The binder covered a mostly polar, helical patch of the Enterococcus TrpR-related protein YerC/YecD, where serines and threonines lay between a tyrosine and a group of basic side chains.

Target sequence: MKIDKIQDGHGDEFFRSLLALETLEDCYNYFDDLMTLKELDSMIQRFEVAKLLVLNKTYSDISEATGSSTTTISRVKRILDEGNGGLLEMVHRIDEQDDRELHR

Starting minibinder, 81 residues: SNHSEADLQALIDELDDKGSDIEKYFKDNPGLTEKEADDILDGYHLEAFDLMEDYEEDQQDKVDAFFNEKYDELLDVAMNN

Folding the sequences together gives this model.
């Protein structure tokens, strides 16, 4: 895992701070302070690409919807297919949450 | 890095040659859906990712730029032949 390079007490403390977020407002406030808009947009873009790949959209549709290059889309595809499962699991959790809200 | 500028160019040339094989495949197999073409072109990206795994990030960015253009060219062949 790439994260092995930062897996120490500081990494653990940072990830615990993410687990302490409770509301969308908390997330927006925290990441607006922590990151540039460009950094945050890039991270959001990769998550949206993952969602659309799980929905089996074409690369052209994904590129148009997210502004992502086909290379970025392929890299996210490889992460979904061969990665640690963390991104795929979170896409599934958010999809389930969205489905429950839609079908209440 | 462990890779010279000449090494990088040789890699791009090799990938360009593989792209020509894909172009021939698309011309020989008209009627593919866009999703089927995406699956084939994704395999091409995966091969490139494996070949450049040891390259520095800035060198990988140059290969990525090559692929972004090549993908569009090959997809156009698949959809319009």

Nothing was measured at the bench: every structure and outcome here came from a prediction.

In the starting design, which was the first reference, binder helix 2 ran from target T58, Y59 and S60 across to R75 and R78, while helix 3 met the target around T70 and T71. Each candidate was built on the reference, meaning the best design so far, and compared with it.

The first candidate, E34D, shortened a helix 2 glutamate that lay against target T58 and hydrogen-bonded to S60. It was predicted to perform far worse than the reference. No reliable pose emerged, but aspartate may have been too short to reach the serine.

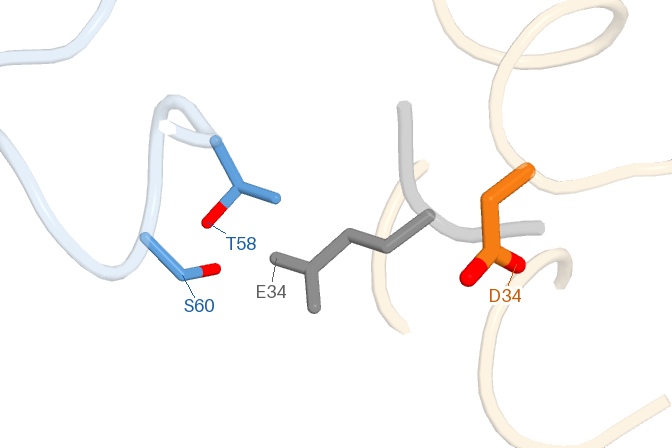
E34D overlaid on the reference pose by target T58 and S60, with the old side chain gray, the new one orange and target residues blue. Dashes in these pictures mark polar contacts in a single prediction; a bond that most other predictions lack is treated as absent in the text.

Y71V replaced a helix 3 tyrosine that rested on target Y59 and T70. The binder showed a loss in computed affinity and had no dependable placement. Valine probably could not cover the same surface as the ring.

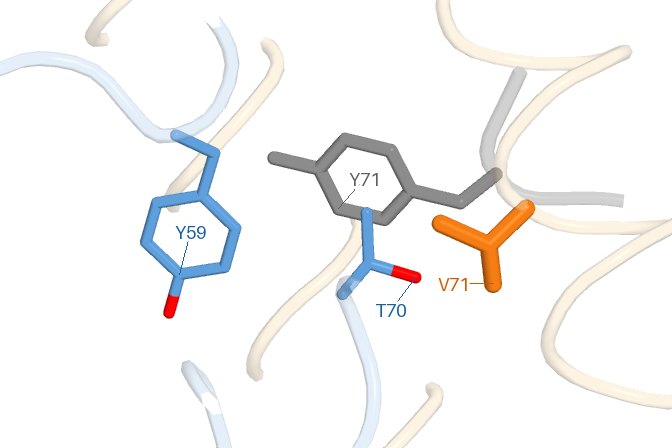
Y71V beside target Y59 and T70.

Y71I put a slightly larger branched residue in place of that same contact with target Y59 and T70. It was expected to weaken binding greatly, again with an uncertain pose. Together, the two candidates suggested that hydrophobicity alone could not stand in for tyrosine's shape and reach.

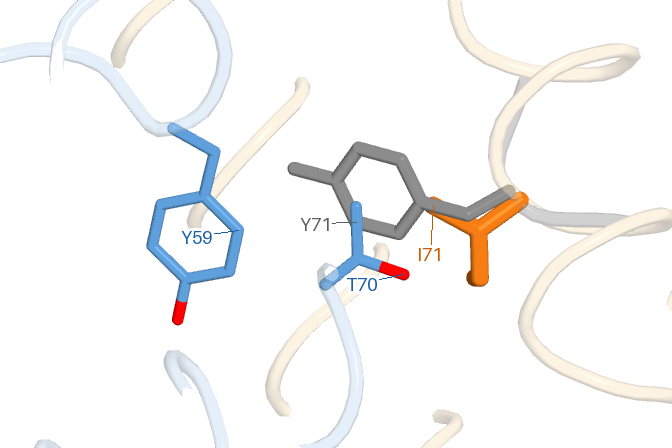
Y71I beside target Y59 and T70.

D38E lengthened a helix 2 aspartate that touched target Y59 and hydrogen-bonded to its backbone. The prediction was impaired binding, without a clear pose. A backbone partner has little freedom to move, so the extra methylene plausibly misplaced the carboxylate.

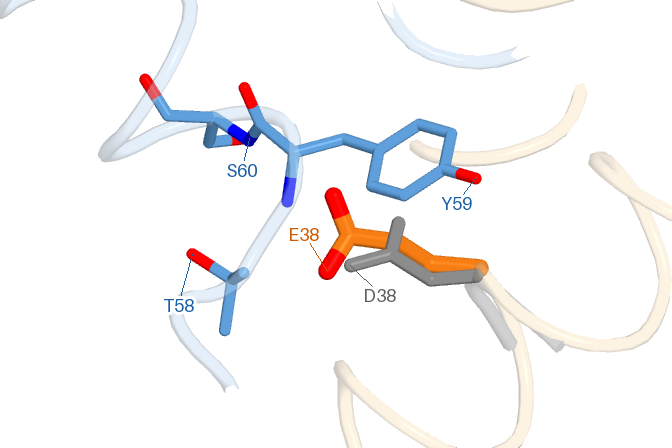
D38E overlaid on the reference pose by target T58, Y59 and S60.

K35S trimmed a helix 2 lysine that only grazed the target loop of N56, K57 and T58. This variant performed far worse than the reference in the model and could not be placed reliably. Such faint contacts did not explain so large a loss.

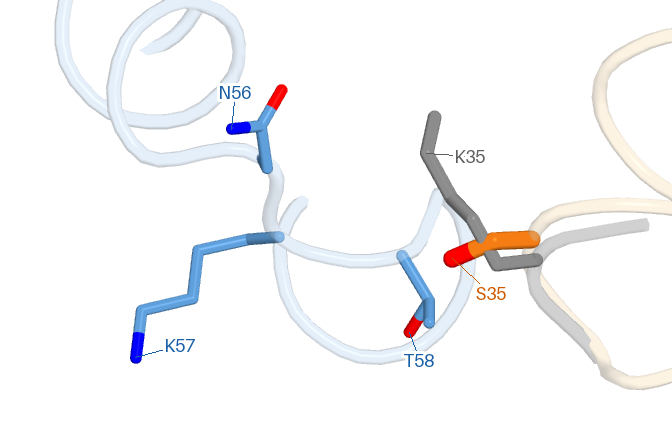
K35S near target N56, K57 and T58.

D38W+F49E+Y71W changed the aspartate at target Y59, the helix 2 phenylalanine covering target T71, S74 and R75, and the tyrosine on target Y59 and T70. Predicted affinity fell sharply, and the pose was unresolved. A lost backbone bond, a buried charge or excess bulk could each have contributed.

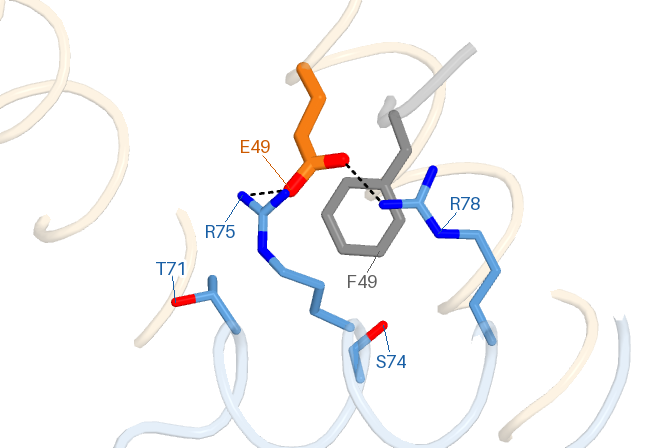
F49E among target T71, S74, R75 and R78.

E34N+D42L+D64M removed three binder acids: E34 at target T58 and S60, D42 on helix 2, which hydrogen-bonded to target Y59 and S74, and D64 on helix 3, which paired with target R75. The set was expected to weaken binding severely and gave no trustworthy complex. Losing several polar links at once was a likely cause.

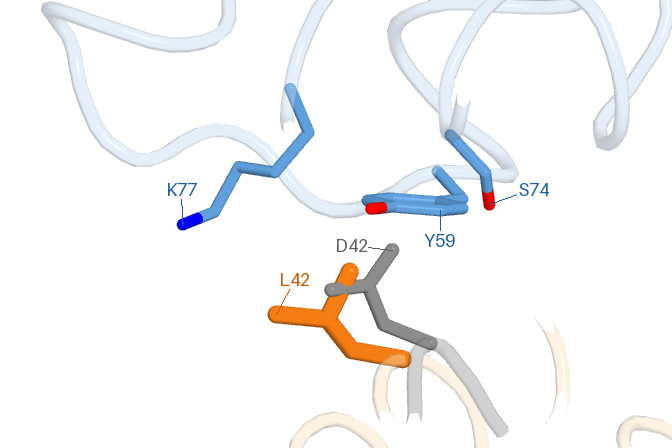
D42L overlaid on the reference pose by target Y59, S74 and K77.

E34D+D42E+Q60F resized the acids bonded to target S60, Y59 and S74, and replaced a helix 3 glutamine at the fringe of target R75. Modelled binding was badly impaired, with no settled pose. E34D had done similar damage alone, so little could be learned about its companions.

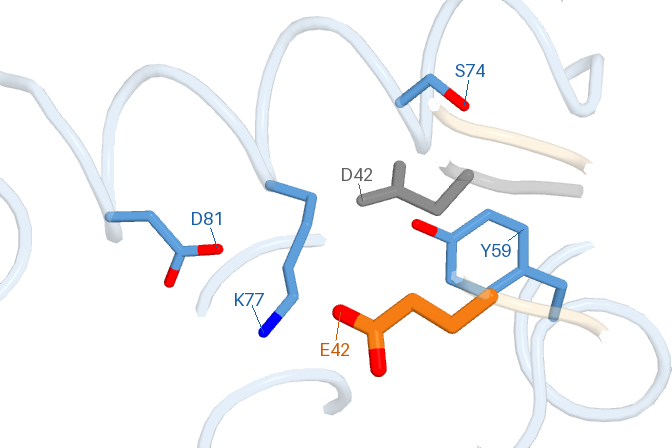
D42E near target Y59, S74, K77 and D81.

H45Y enlarged a helix 2 histidine that sat on target T70 and S74 and hydrogen-bonded to the serine. The variant was predicted to fare much worse than the reference. Its placement was uncertain, but tyrosine may have been too long for a spot so close to the target helix.

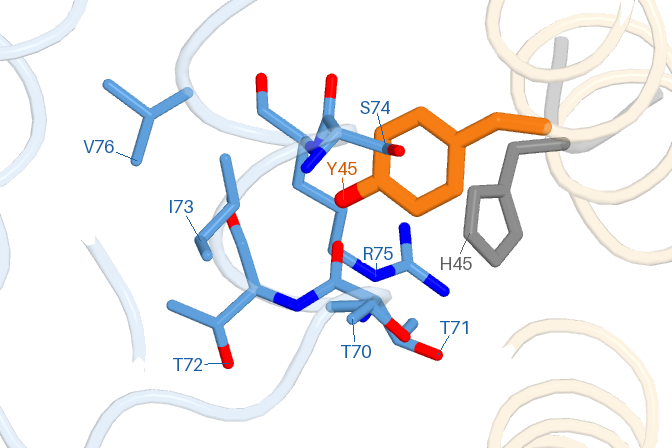
H45Y overlaid on the reference pose along target T70 through V76.

D64N neutralized the aspartate that touched target T71 and formed a salt bridge with R75. Computed affinity dropped, and no convincing pose remained. Asparagine is nearly the same size, which pointed to the charge as the useful feature.

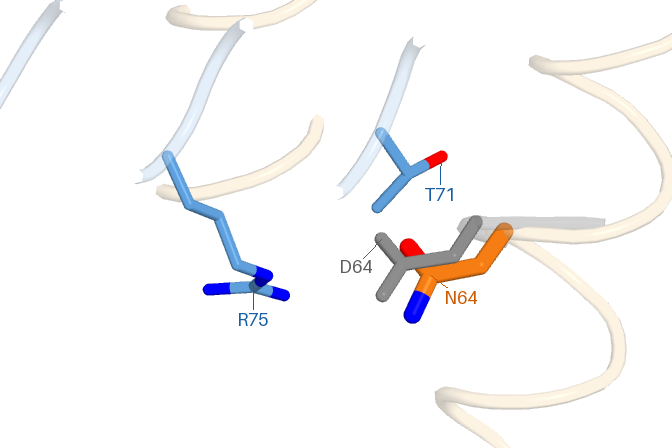
D64N beside target T71 and R75.

D50W exchanged the helix 2 salt-bridge partner of target R78 for tryptophan. It was expected to weaken binding a great deal. Without a reliable structure, lost charge and added bulk were both possible reasons.

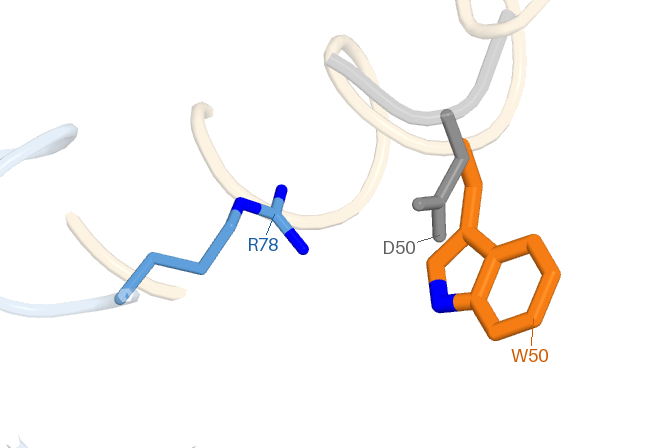
D50W next to target R78.

L75K put a charge on helix 3 where leucine had just brushed target S60. The model returned heavily impaired binding and an unresolved complex. That marginal contact offered no explanation, though the leucine may have supported the binder's own fold.

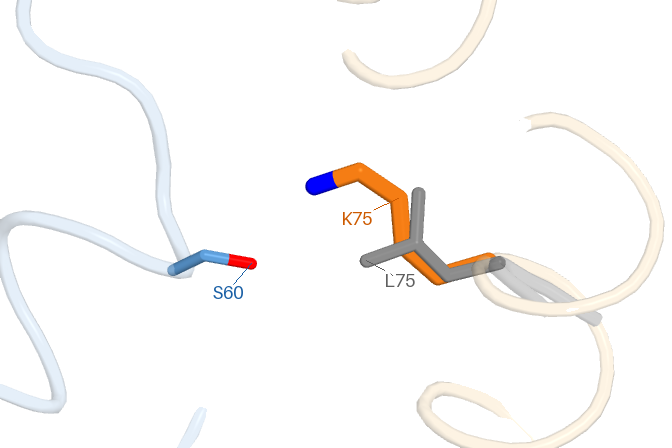
L75K overlaid on the reference pose near target S60.

D72F, still made on the starting design, replaced a helix 3 aspartate with no consistent target contact. It was predicted to outperform the reference and took over that role. The ring lay on target S60 and T70, probably burying surface that the acid had left open.

Elsewhere, binder H45 moved its hydrogen bond from target S74 to T70, and binder N68 gained contact with target S69 and a bond to the T70 backbone. The salt bridges from binder D50 and D64 were lost, so the gain came with a wider rearrangement.

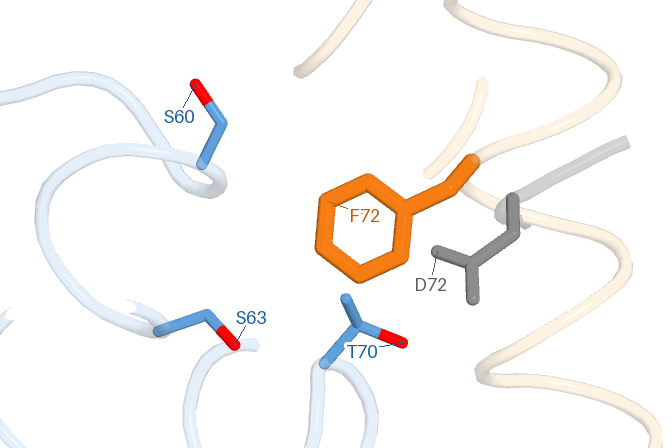
D72F with target S60, S63 and T70.

L75F placed a ring at the leucine that skimmed target S60. The binder showed a large loss in predicted affinity. The new side chain found no steady target partner, and binder K35 lost its hold on target N56 and T58. New links from binder D42 to target K77 and from binder D64 to target T71 apparently did not compensate. With lysine also disfavored, a role for leucine in seating the binder's helices seemed plausible.

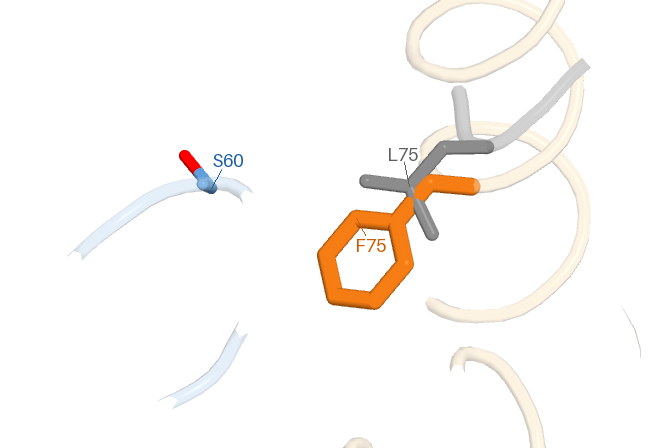
L75F near target S60.

K35D+H45Y+F49Q altered three helix 2 residues: the lysine now engaging target N56 and T58, the histidine on target T70, T71 and S74, and the phenylalanine on target T71, S74 and R75. It was expected to weaken binding drastically, and no credible pose formed. H45Y had been costly alone and might have sufficed here.

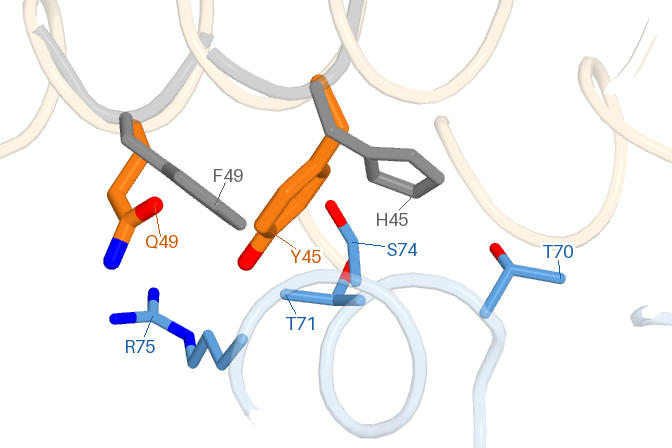
H45Y+F49Q overlaid on the reference pose by target T70, T71, S74 and R75.

F67L shrank a helix 3 phenylalanine that made only glancing contact with target T70 and T71. The prediction was much improved binding, and the reference became D72F+F67L. Leucine packed against target T71, binder H45 switched its bond back from target T70 to S74, and binder D64 regained target R75. Binder K35 also bonded to the backbone of target K57. The smaller side chain may have let the helices settle more snugly.

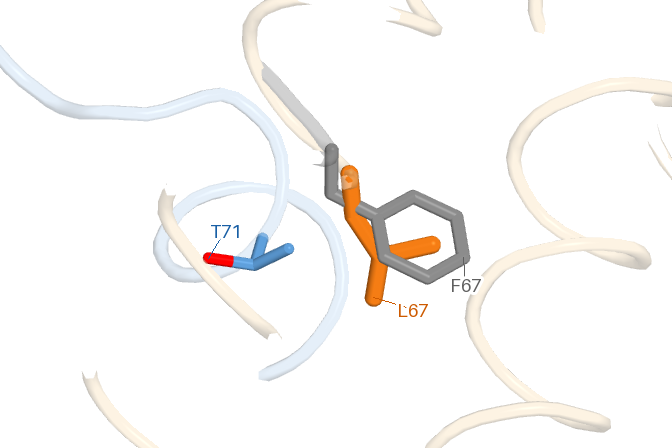
F67L beside target T71.

E34S cut back the glutamate on target T58 and S60. The variant performed on par with the reference in the model and was not carried forward. Serine made only faint contact with target T58, so the bond to S60 looked dispensable in this design. Short reach alone was therefore an incomplete account of E34D: aspartate may have placed its charge badly, or the starting interface may have been less forgiving.

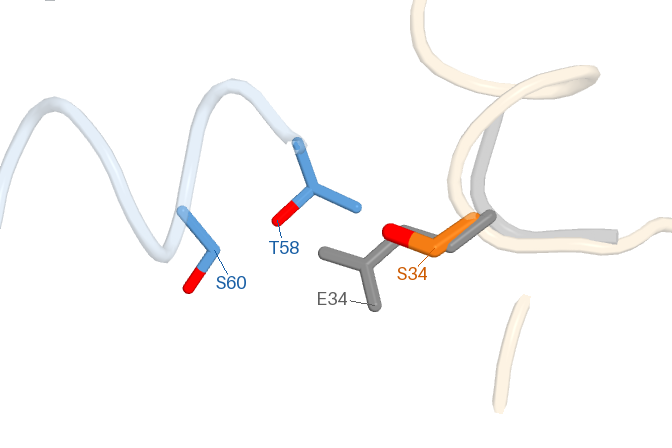
E34S near target T58 and S60.

K35L+D42H+F72K replaced the lysine on the target's N56 to T58 loop, the aspartate then linked to target Y59, S74 and R78, and the phenylalanine on target T70. The binder gained computed affinity, and all three changes entered the reference.

Leucine rested on target N56 and T58. Histidine gave up the salt bridge to target R78 but kept both hydrogen bonds and packed against S74 and K77. Binder K72 had no steady contact, while binder N68 traded its contact with target S69 for packing and hydrogen bonds at T71. These gains may have outweighed the loss of the ring, but no single change could be credited.

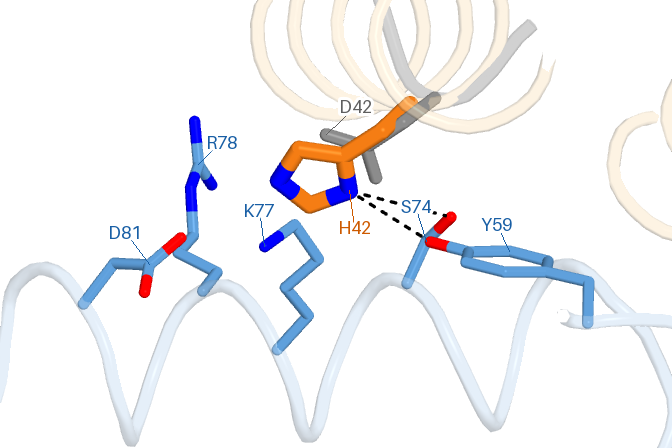
D42H among target Y59, S74, K77, R78 and D81.

L35F enlarged the leucine lying on target N56 and T58. It was expected to leave binding about as it was, so leucine stayed. Phenylalanine touched the same two residues, suggesting that the loop had little more to offer a larger group.

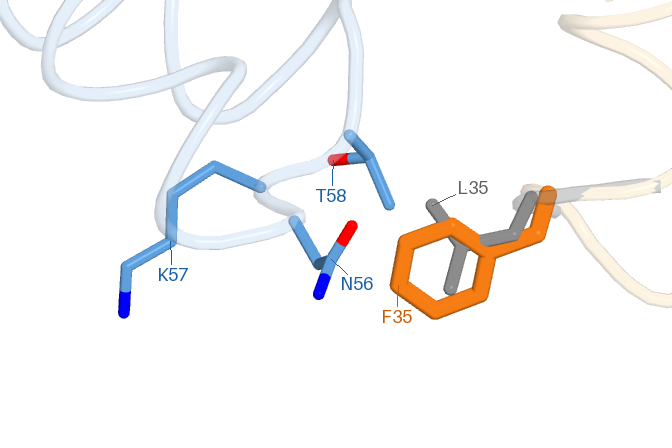
L35F by target N56, K57 and T58.

The best design overall was the start plus K35L+D42H+F67L+D72K. It had a confidently modelled interface and was predicted to bind far better than the starting design.

Final sequence: SNHSEADLQALIDELDDKGSDIEKYFKDNPGLTELEADDILHGYHLEAFDLMEDYEEDQQDKVDAFLNEKYKELLDVAMNN

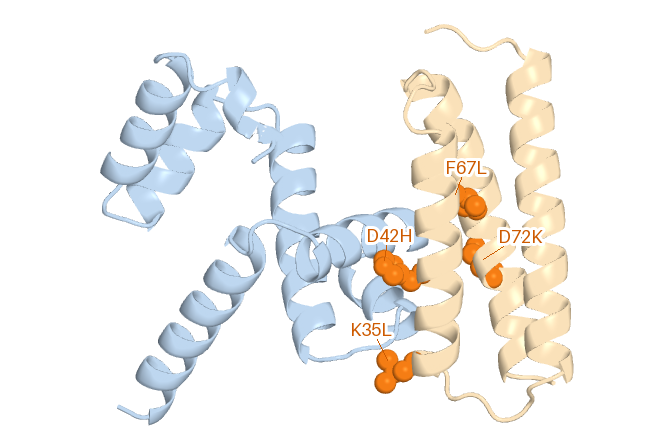
The final complex, with the target pale blue, the binder pale orange and side chains that differ from the start as orange spheres.

For this target, the predictions favored a closely fitted center over Y59, T70, T71 and S74. On the binder, that meant histidine at 45, tyrosine at 71 and leucine rather than phenylalanine at 67, the single change with the largest gain. Binder F49 supplied packing and N68 hydrogen-bonded to both threonines, though neither was tested alone. Around the center, the model preferred a short acid at binder 38 for the target Y59 backbone, and acids at binder 50 and 64 for target R78 and R75.

Other binder positions offered more choice. Position 42 reached target Y59 and S74 as either aspartate or histidine, and in the later designs 35 accepted leucine or phenylalanine and 34 accepted glutamate or serine. Phenylalanine beat aspartate at 72, although the best combination did without it. The changes to avoid, as far as the predictions went, were aspartate at 34, serine at 35, longer side chains at 38 or 45, valine or isoleucine at 71, removal of the acids at 50 and 64, and lysine or phenylalanine at 75, where leucine mattered despite hardly meeting the target.